Target, a bacterial protein-tyrosine-phosphatase: MKILFVCLGNICRSPAAEGVARVVVKELAEEITFDSAGLGNWHIGKPPHKPMRQVAAEKGYPIDDLSARQVKSTDFQEFDWIVAMDSSNLEELKRLKDLYGGKAQLSMLLDPKNHGQKDVPDPYYGDMDLFYESFGLIERAVPDFLRKL

Starting antibody Fv, with heavy (HC) and light (LC) chains each numbered sequentially: VH: EVQLQESGPSLVKPSQTLSLTCSVTGDIDEEWNWSWIRKFPGNKLEYMGYINHKDRTYYHPSLKSRISITRDTSKNQYYLQLNSVTTEDTATYYCASDYFPVWGAGTTVTVSS VL: DIVLTQSPATLSVTPGDSVSLSCRASQSIFIFLHWYQQKSHESPRLLIKYASILESGIPSRFSGSGSGTDFTLSINSVETEDFGMYFCQQSYSSPYTFGGGTKLEIK

All structures and binding effects described here are computed, not measured.

## Candidate 1

Problem: The starting design is the first baseline. What happens with LC Tyr92Thr and Ser93Asp in CDR-L3?

Solution: The candidate ranks far worse. The backbone of LC Tyr92 hydrogen-bonds to target Gln70, and LC Ser93 grazes target Asn41. With the pair replaced, no reliable binding arrangement emerges, so neither substitution can be singled out.

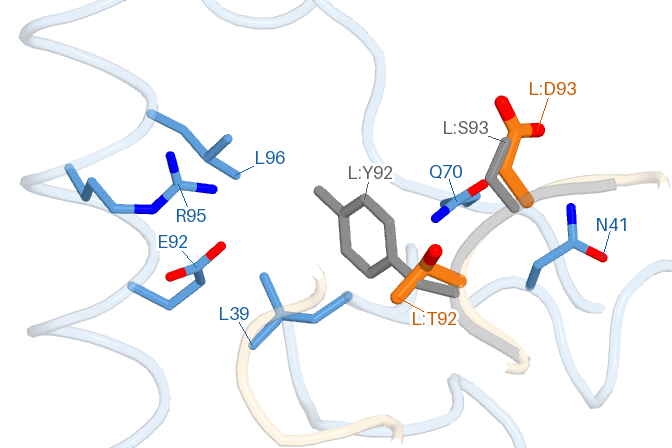
LC Tyr92Thr and Ser93Asp overlaid on the baseline pose near target Asn41 and Gln70, with old side chains gray, new ones orange and target residues blue. The close-ups each come from a single predicted structure, whose polar contacts are dashed; a bond that most other predictions lack is treated as absent in the text.

## Candidate 2

Problem: How does HC Tyr99Lys in CDR-H3 fare?

Solution: Predicted affinity rises, and this becomes the baseline. The tyrosine lies against target Trp42, His43 and Lys46 and hydrogen-bonds to His43. Lysine keeps the packing with Trp42 and His43 but hydrogen-bonds to target Tyr124 instead, while LC Ser91 gains a bond to target Trp42. A flexible chain with a polar tip may fit here better than a ring.

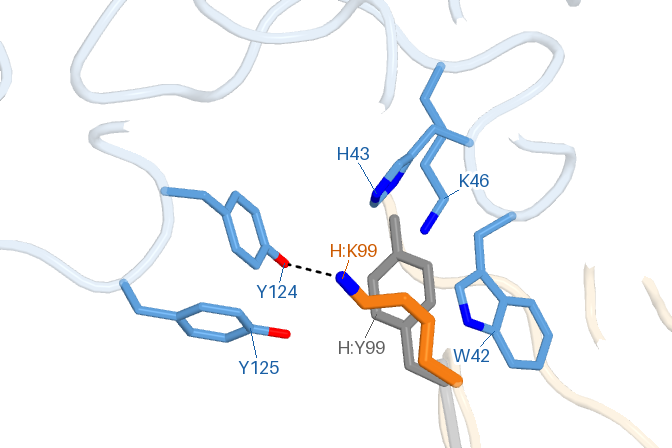
HC Tyr99Lys with target Trp42, His43, Lys46 and Tyr124.

## Candidate 3

Problem: What does LC Ser28Trp do in CDR-L1?

Solution: It comes out far behind in the prediction. Serine only brushes target Glu92 and Arg95, whereas tryptophan hydrogen-bonds to Glu92 and rests against Arg95. However, LC Ser91 loses its bond to target Trp42, suggesting that the bulk has costs elsewhere.

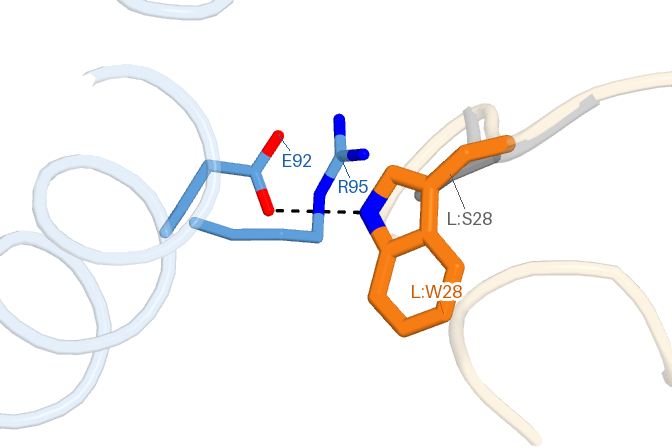
LC Ser28Trp beside target Glu92 and Arg95.

## Candidate 4

Problem: What follows from HC Asn33Ile in CDR-H1?

Solution: The design ranks far worse. Asparagine makes only faint contact with target Trp42 and Lys46, yet with isoleucine the complex cannot be modelled with confidence. A branched, nonpolar side chain may disturb the loop's shape.

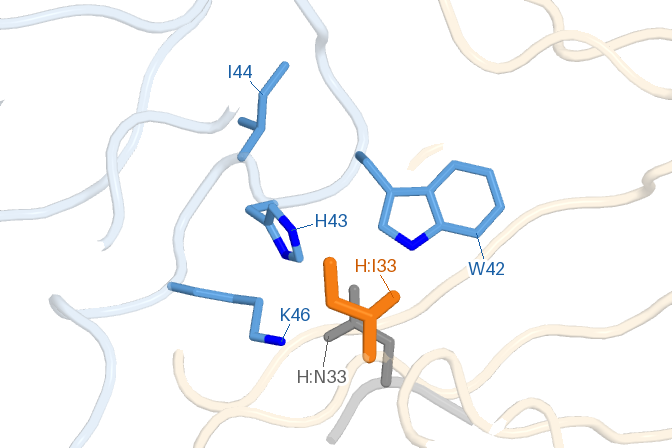
HC Asn33Ile near target Trp42 and Lys46.

## Candidate 5

Problem: How do HC Lys99Glu and LC Tyr96Phe, one in each CDR3, perform together?

Solution: The modelled interaction gets stronger, and both enter the baseline. HC Glu99 retains the packing with target Trp42 and His43 and the bond to Tyr124, and now also leans on Tyr124. LC Phe96 stays against target Asn41 and Trp42 but loses the tyrosine's hydrogen bond to Asn41. Credit cannot be divided, though HC position 99 evidently accepts either charge.

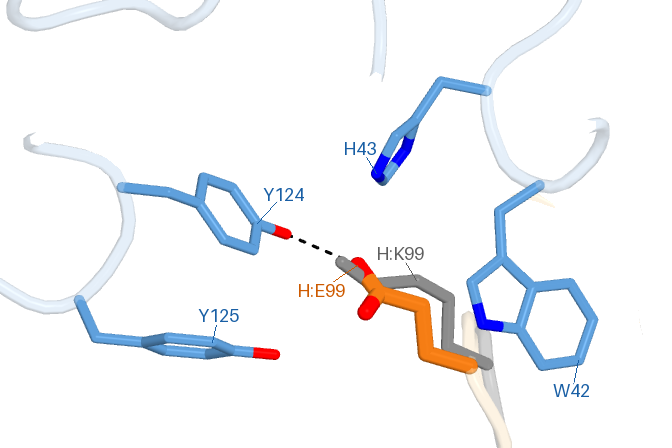
HC Lys99Glu with target Trp42, His43 and Tyr124.

## Candidate 6

Problem: What is the effect of LC Ser28Gly?

Solution: Predicted affinity is about unchanged, and the baseline stays. Serine skims target Arg95, while glycine makes no lasting contact. That light touch seems to contribute little.

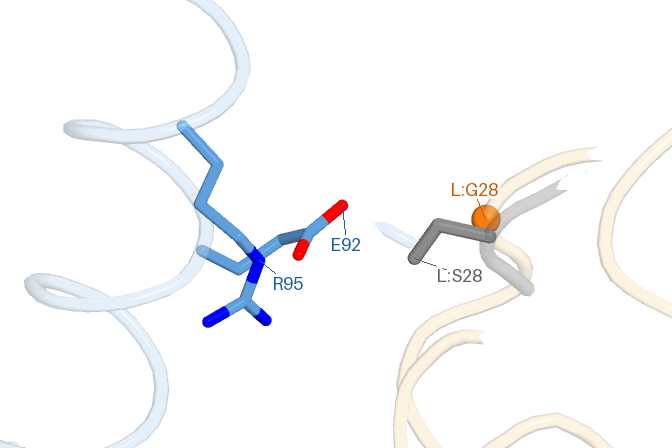
LC Ser28Gly near target Glu92 and Arg95.

## Candidate 7

Problem: Where does HC His53Tyr in CDR-H2 leave the design?

Solution: It ranks about level and is not kept. Histidine grazes target Gly45, Lys46 and Pro47, and tyrosine settles against Pro47. Aromatic rings often pair well with proline, but this contact brings no clear benefit.

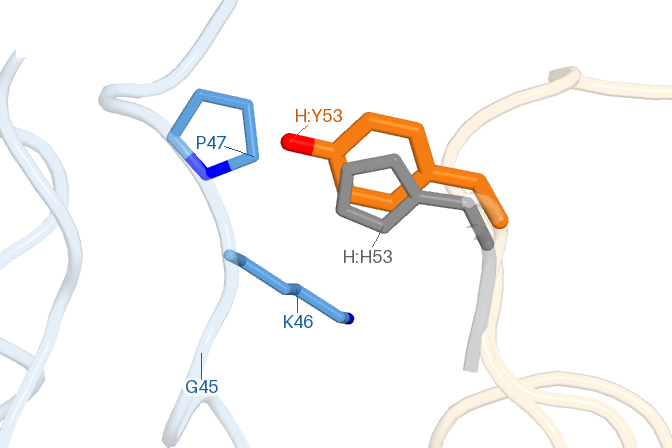
HC His53Tyr beside target Gly45, Lys46 and Pro47.

## Candidate 8

Problem: What comes of HC Glu30His in CDR-H1 with LC Ser28His?

Solution: The candidate is expected to be a much weaker binder. HC Glu30 forms a salt bridge with target Lys50 in the baseline, and histidine keeps no stable contact there. HC Glu31 also leaves target Pro47. LC His28 hydrogen-bonds to target Glu92 and Arg95, and HC Glu99 to target His43, without compensating. The lost charge pair, the larger LC residue, or both may be responsible.

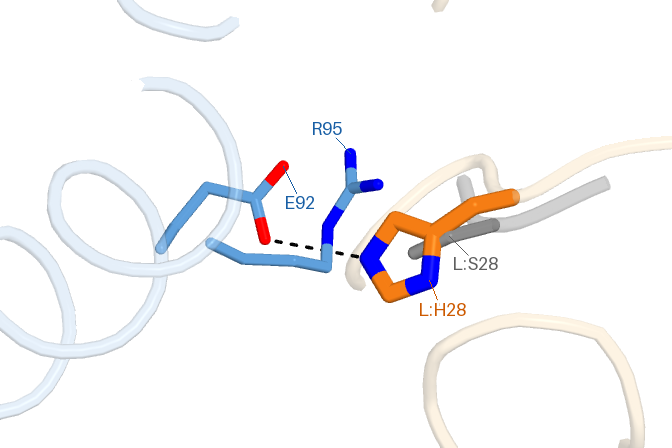
LC Ser28His with target Glu92 and Arg95.

## Candidate 9

Problem: How does the prediction respond to HC Trp32Asp in CDR-H1?

Solution: The ranking hardly moves, so tryptophan stays. It has no persistent target contact, and aspartate only just reaches target Lys46, without a salt bridge. HC Glu31 trades packing on target Pro47 for Lys50. An acid merely near a lysine appears to add little.

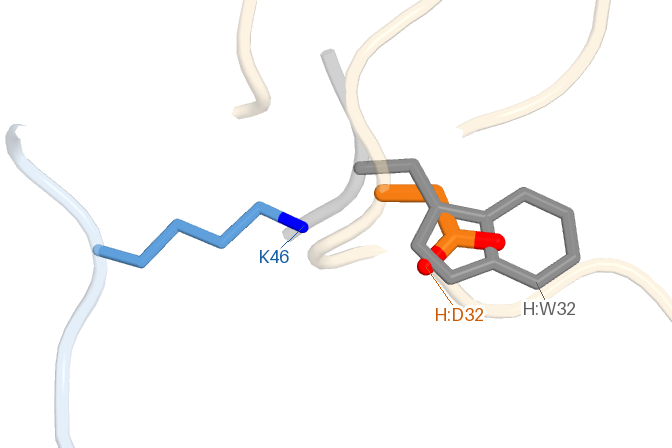
HC Trp32Asp near target Lys46.

## Candidate 10

Problem: What happens when HC Asn33Asp accompanies HC Phe100Val in CDR-H3?

Solution: Predicted affinity falls sharply. Like asparagine, HC Asp33 only brushes target Trp42 and Lys46. HC Phe100 packs against Trp42, a contact the shorter valine loses. Removing that aromatic partner is a plausible cause, but HC position 33 is also sensitive, as candidate 4 shows.

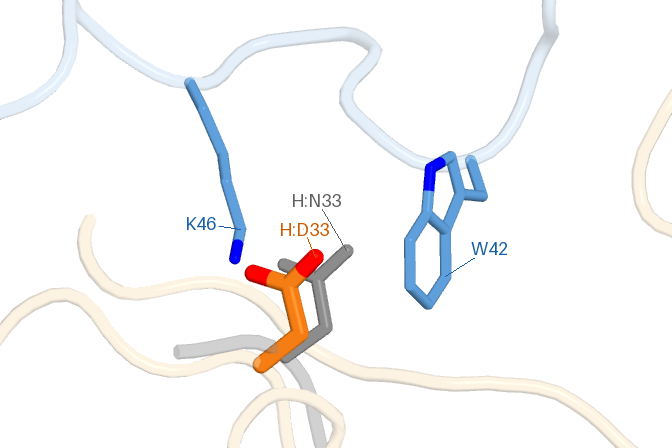
HC Asn33Asp near target Trp42 and Lys46.

## Candidate 11

Problem: How does HC Tyr50Ile in CDR-H2 fare alongside LC Ser93His?

Solution: The pair ranks worse. HC position 50 loses a faint contact with target Ile44, while LC position 93 still grazes target Asn41. Elsewhere, LC Tyr50 leaves target Trp42 and LC Ser94 loses its bond to Asn41. These losses may outweigh a new bond from HC Glu99 to target His43 and new packing of LC Tyr92 on target Leu39.

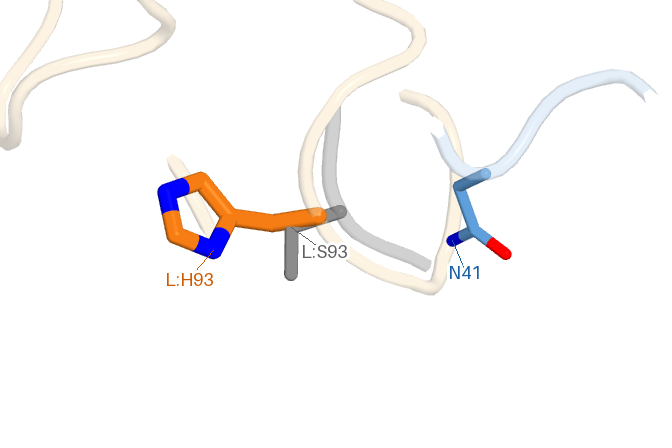
LC Ser93His beside target Asn41.

## Candidate 12

Problem: What do HC Glu30Lys and Glu31Phe do to the design?

Solution: It comes out far behind in the prediction. HC Glu30 pairs with target Lys50, while HC Glu31 pairs with target Arg53 and rests on Pro47. The candidate has no dependable pose. Removing both acids and adding a positive charge probably suits this basic patch poorly.

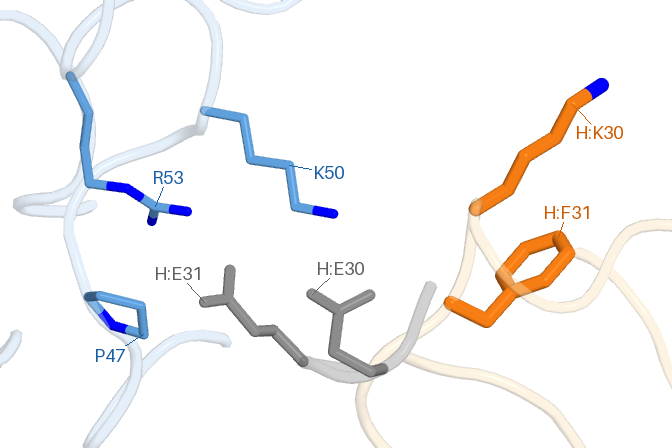
HC Glu30Lys and Glu31Phe overlaid on the baseline pose near target Pro47, Lys50 and Arg53.

## Candidate 13

Problem: What does LC Ser28Trp do now that the baseline carries HC Glu99 and LC Phe96?

Solution: The modelled interaction gets weaker. Where serine skims target Arg95, tryptophan again packs on it and bonds to target Glu92, and HC Glu31 gains packing on target Lys50. The contacts do not explain the decline, but every ring tried here accompanies a poorer ranking.

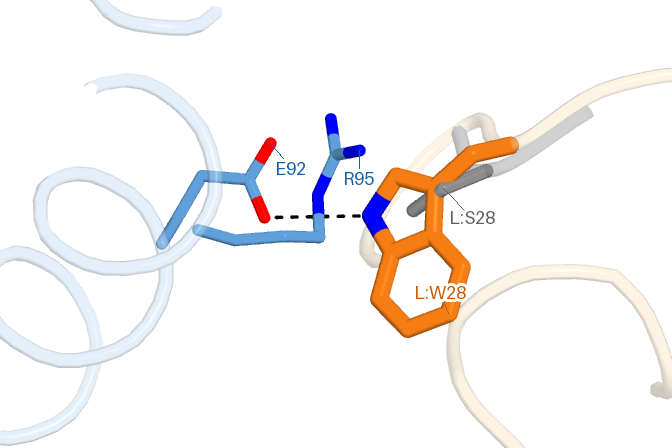
LC Ser28Trp with target Glu92 and Arg95.

## Candidate 14

Problem: How does LC Tyr92Trp perform by itself?

Solution: The design ranks far worse. The backbone bond to target Gln70 survives, so the contacts offer no explanation. Tyrosine's particular shape or its hydroxyl may matter to the fit of this loop.

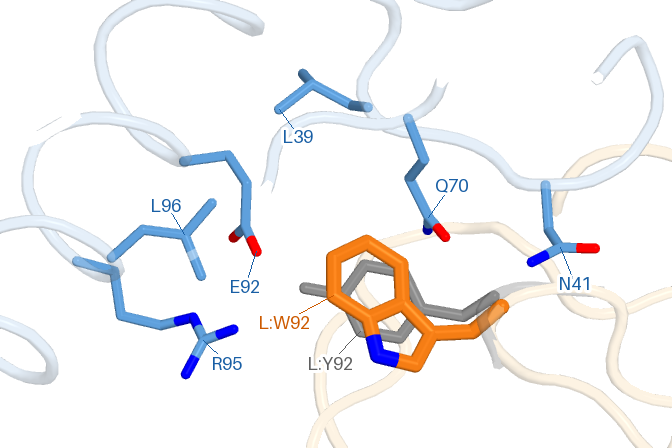
LC Tyr92Trp amid target Leu39, Asn41, Gln70, Glu92 and Arg95.

## Candidate 15

Problem: What results from LC His34Gln in CDR-L1 with LC Phe96Leu?

Solution: Predicted affinity holds roughly steady, and neither is adopted. Glutamine packs against target Trp42 as histidine does. Leucine also keeps Trp42, though it gives up target Asn41. Preserving the enclosure of Trp42 may be enough, even without rings at these positions.

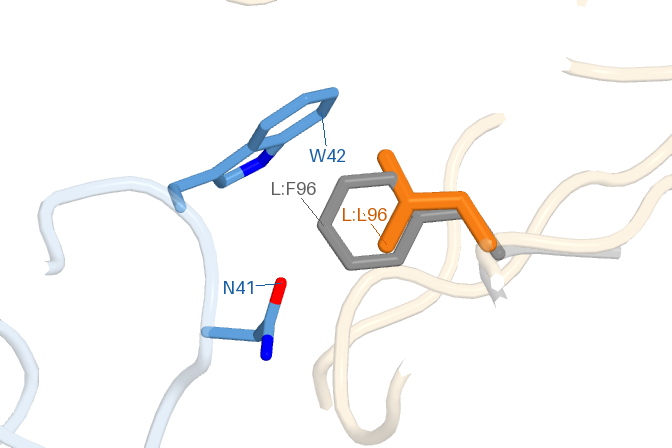
LC Phe96Leu beside target Asn41 and Trp42.

## Candidate 16

Problem: How do LC Tyr92Phe and Phe96Ile compare with the baseline?

Solution: Together they are expected to make a much weaker binder. LC Phe92 keeps the backbone bond to target Gln70. LC Ile96 loses target Asn41 and scarcely reaches Trp42, and LC Tyr50 also leaves Trp42. Looser packing there may hurt, but so may the missing hydroxyl at LC position 92.

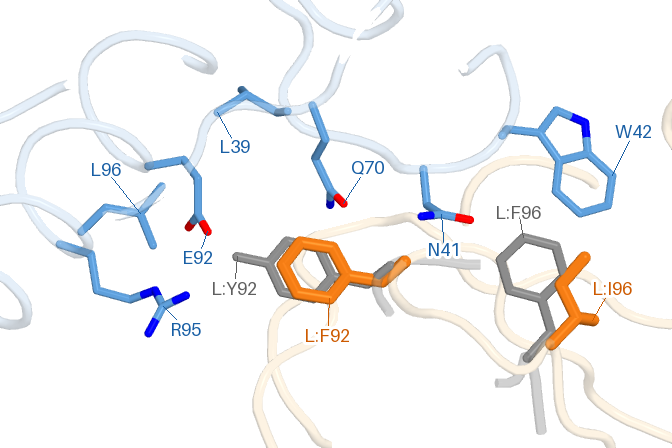
LC Tyr92Phe and Phe96Ile with target Asn41, Trp42 and Gln70.

## Candidate 17

Problem: What is the effect of HC Arg56Lys in CDR-H2 with HC Pro101Ala in CDR-H3?

Solution: The candidate comes out ahead in the prediction, and both are kept. Neither position holds a target contact before or after, but HC Glu99 gains a hydrogen bond to target His43. Replacing proline might let CDR-H3 adjust, although the substitutions are not separated and the same bond appears in poorer candidates.

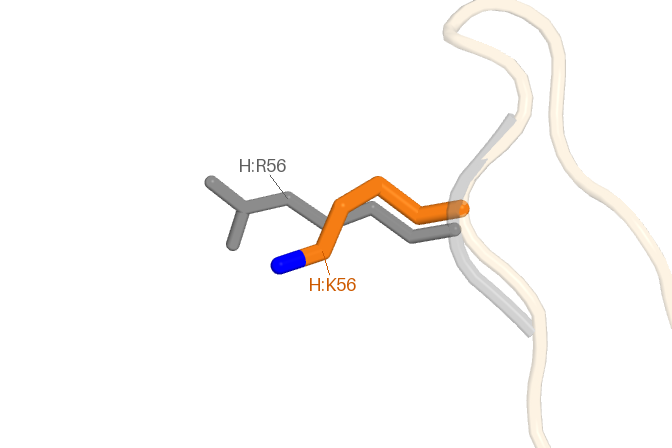
HC Arg56Lys, with no target residue close enough to draw.

## What the predictions favor

Candidate 17 is the best design overall, ranking far better than the start with a confidently modelled interface. It carries HC Arg56Lys, Tyr99Glu and Pro101Ala, and LC Tyr96Phe.

Final sequence: VH: EVQLQESGPSLVKPSQTLSLTCSVTGDIDEEWNWSWIRKFPGNKLEYMGYINHKDKTYYHPSLKSRISITRDTSKNQYYLQLNSVTTEDTATYYCASDEFAVWGAGTTVTVSS VL: DIVLTQSPATLSVTPGDSVSLSCRASQSIFIFLHWYQQKSHESPRLLIKYASILESGIPSRFSGSGSGTDFTLSINSVETEDFGMYFCQQSYSSPFTFGGGTKLEIK

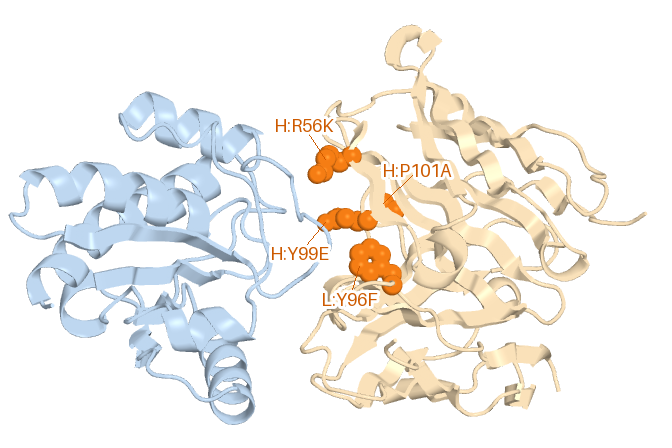
The final complex, with the target pale blue, the binder pale orange and side chains that differ from the start as orange spheres.

The predictions favor close packing around target Trp42, supplied by HC Phe100 and LC His34, Tyr50, Gln89, Ser91 and Phe96. Beside it, LC Ser91 and Ser94 hydrogen-bond to target Asn41. HC position 99 does best with a flexible, polar side chain that reaches target Tyr124.

Nonpolar LC Phe30, Ile31 and Phe32 cover the patch around target Leu8 and Leu39, while LC Lys49, Tyr50 and Ile53 meet target Tyr125, though these positions are untested. The target's basic residues appear to want acids, with HC Asp29 and Glu30 near Lys50, HC Glu31 at Arg53 and HC Asp98 at Lys46.

The predictions also favor keeping LC Tyr92, HC Asn33 and a small residue at LC position 28. They disfavor stripping acids from CDR-H1, loosening the packing around target Trp42, and adding bulk at LC position 28, even when it makes new contacts.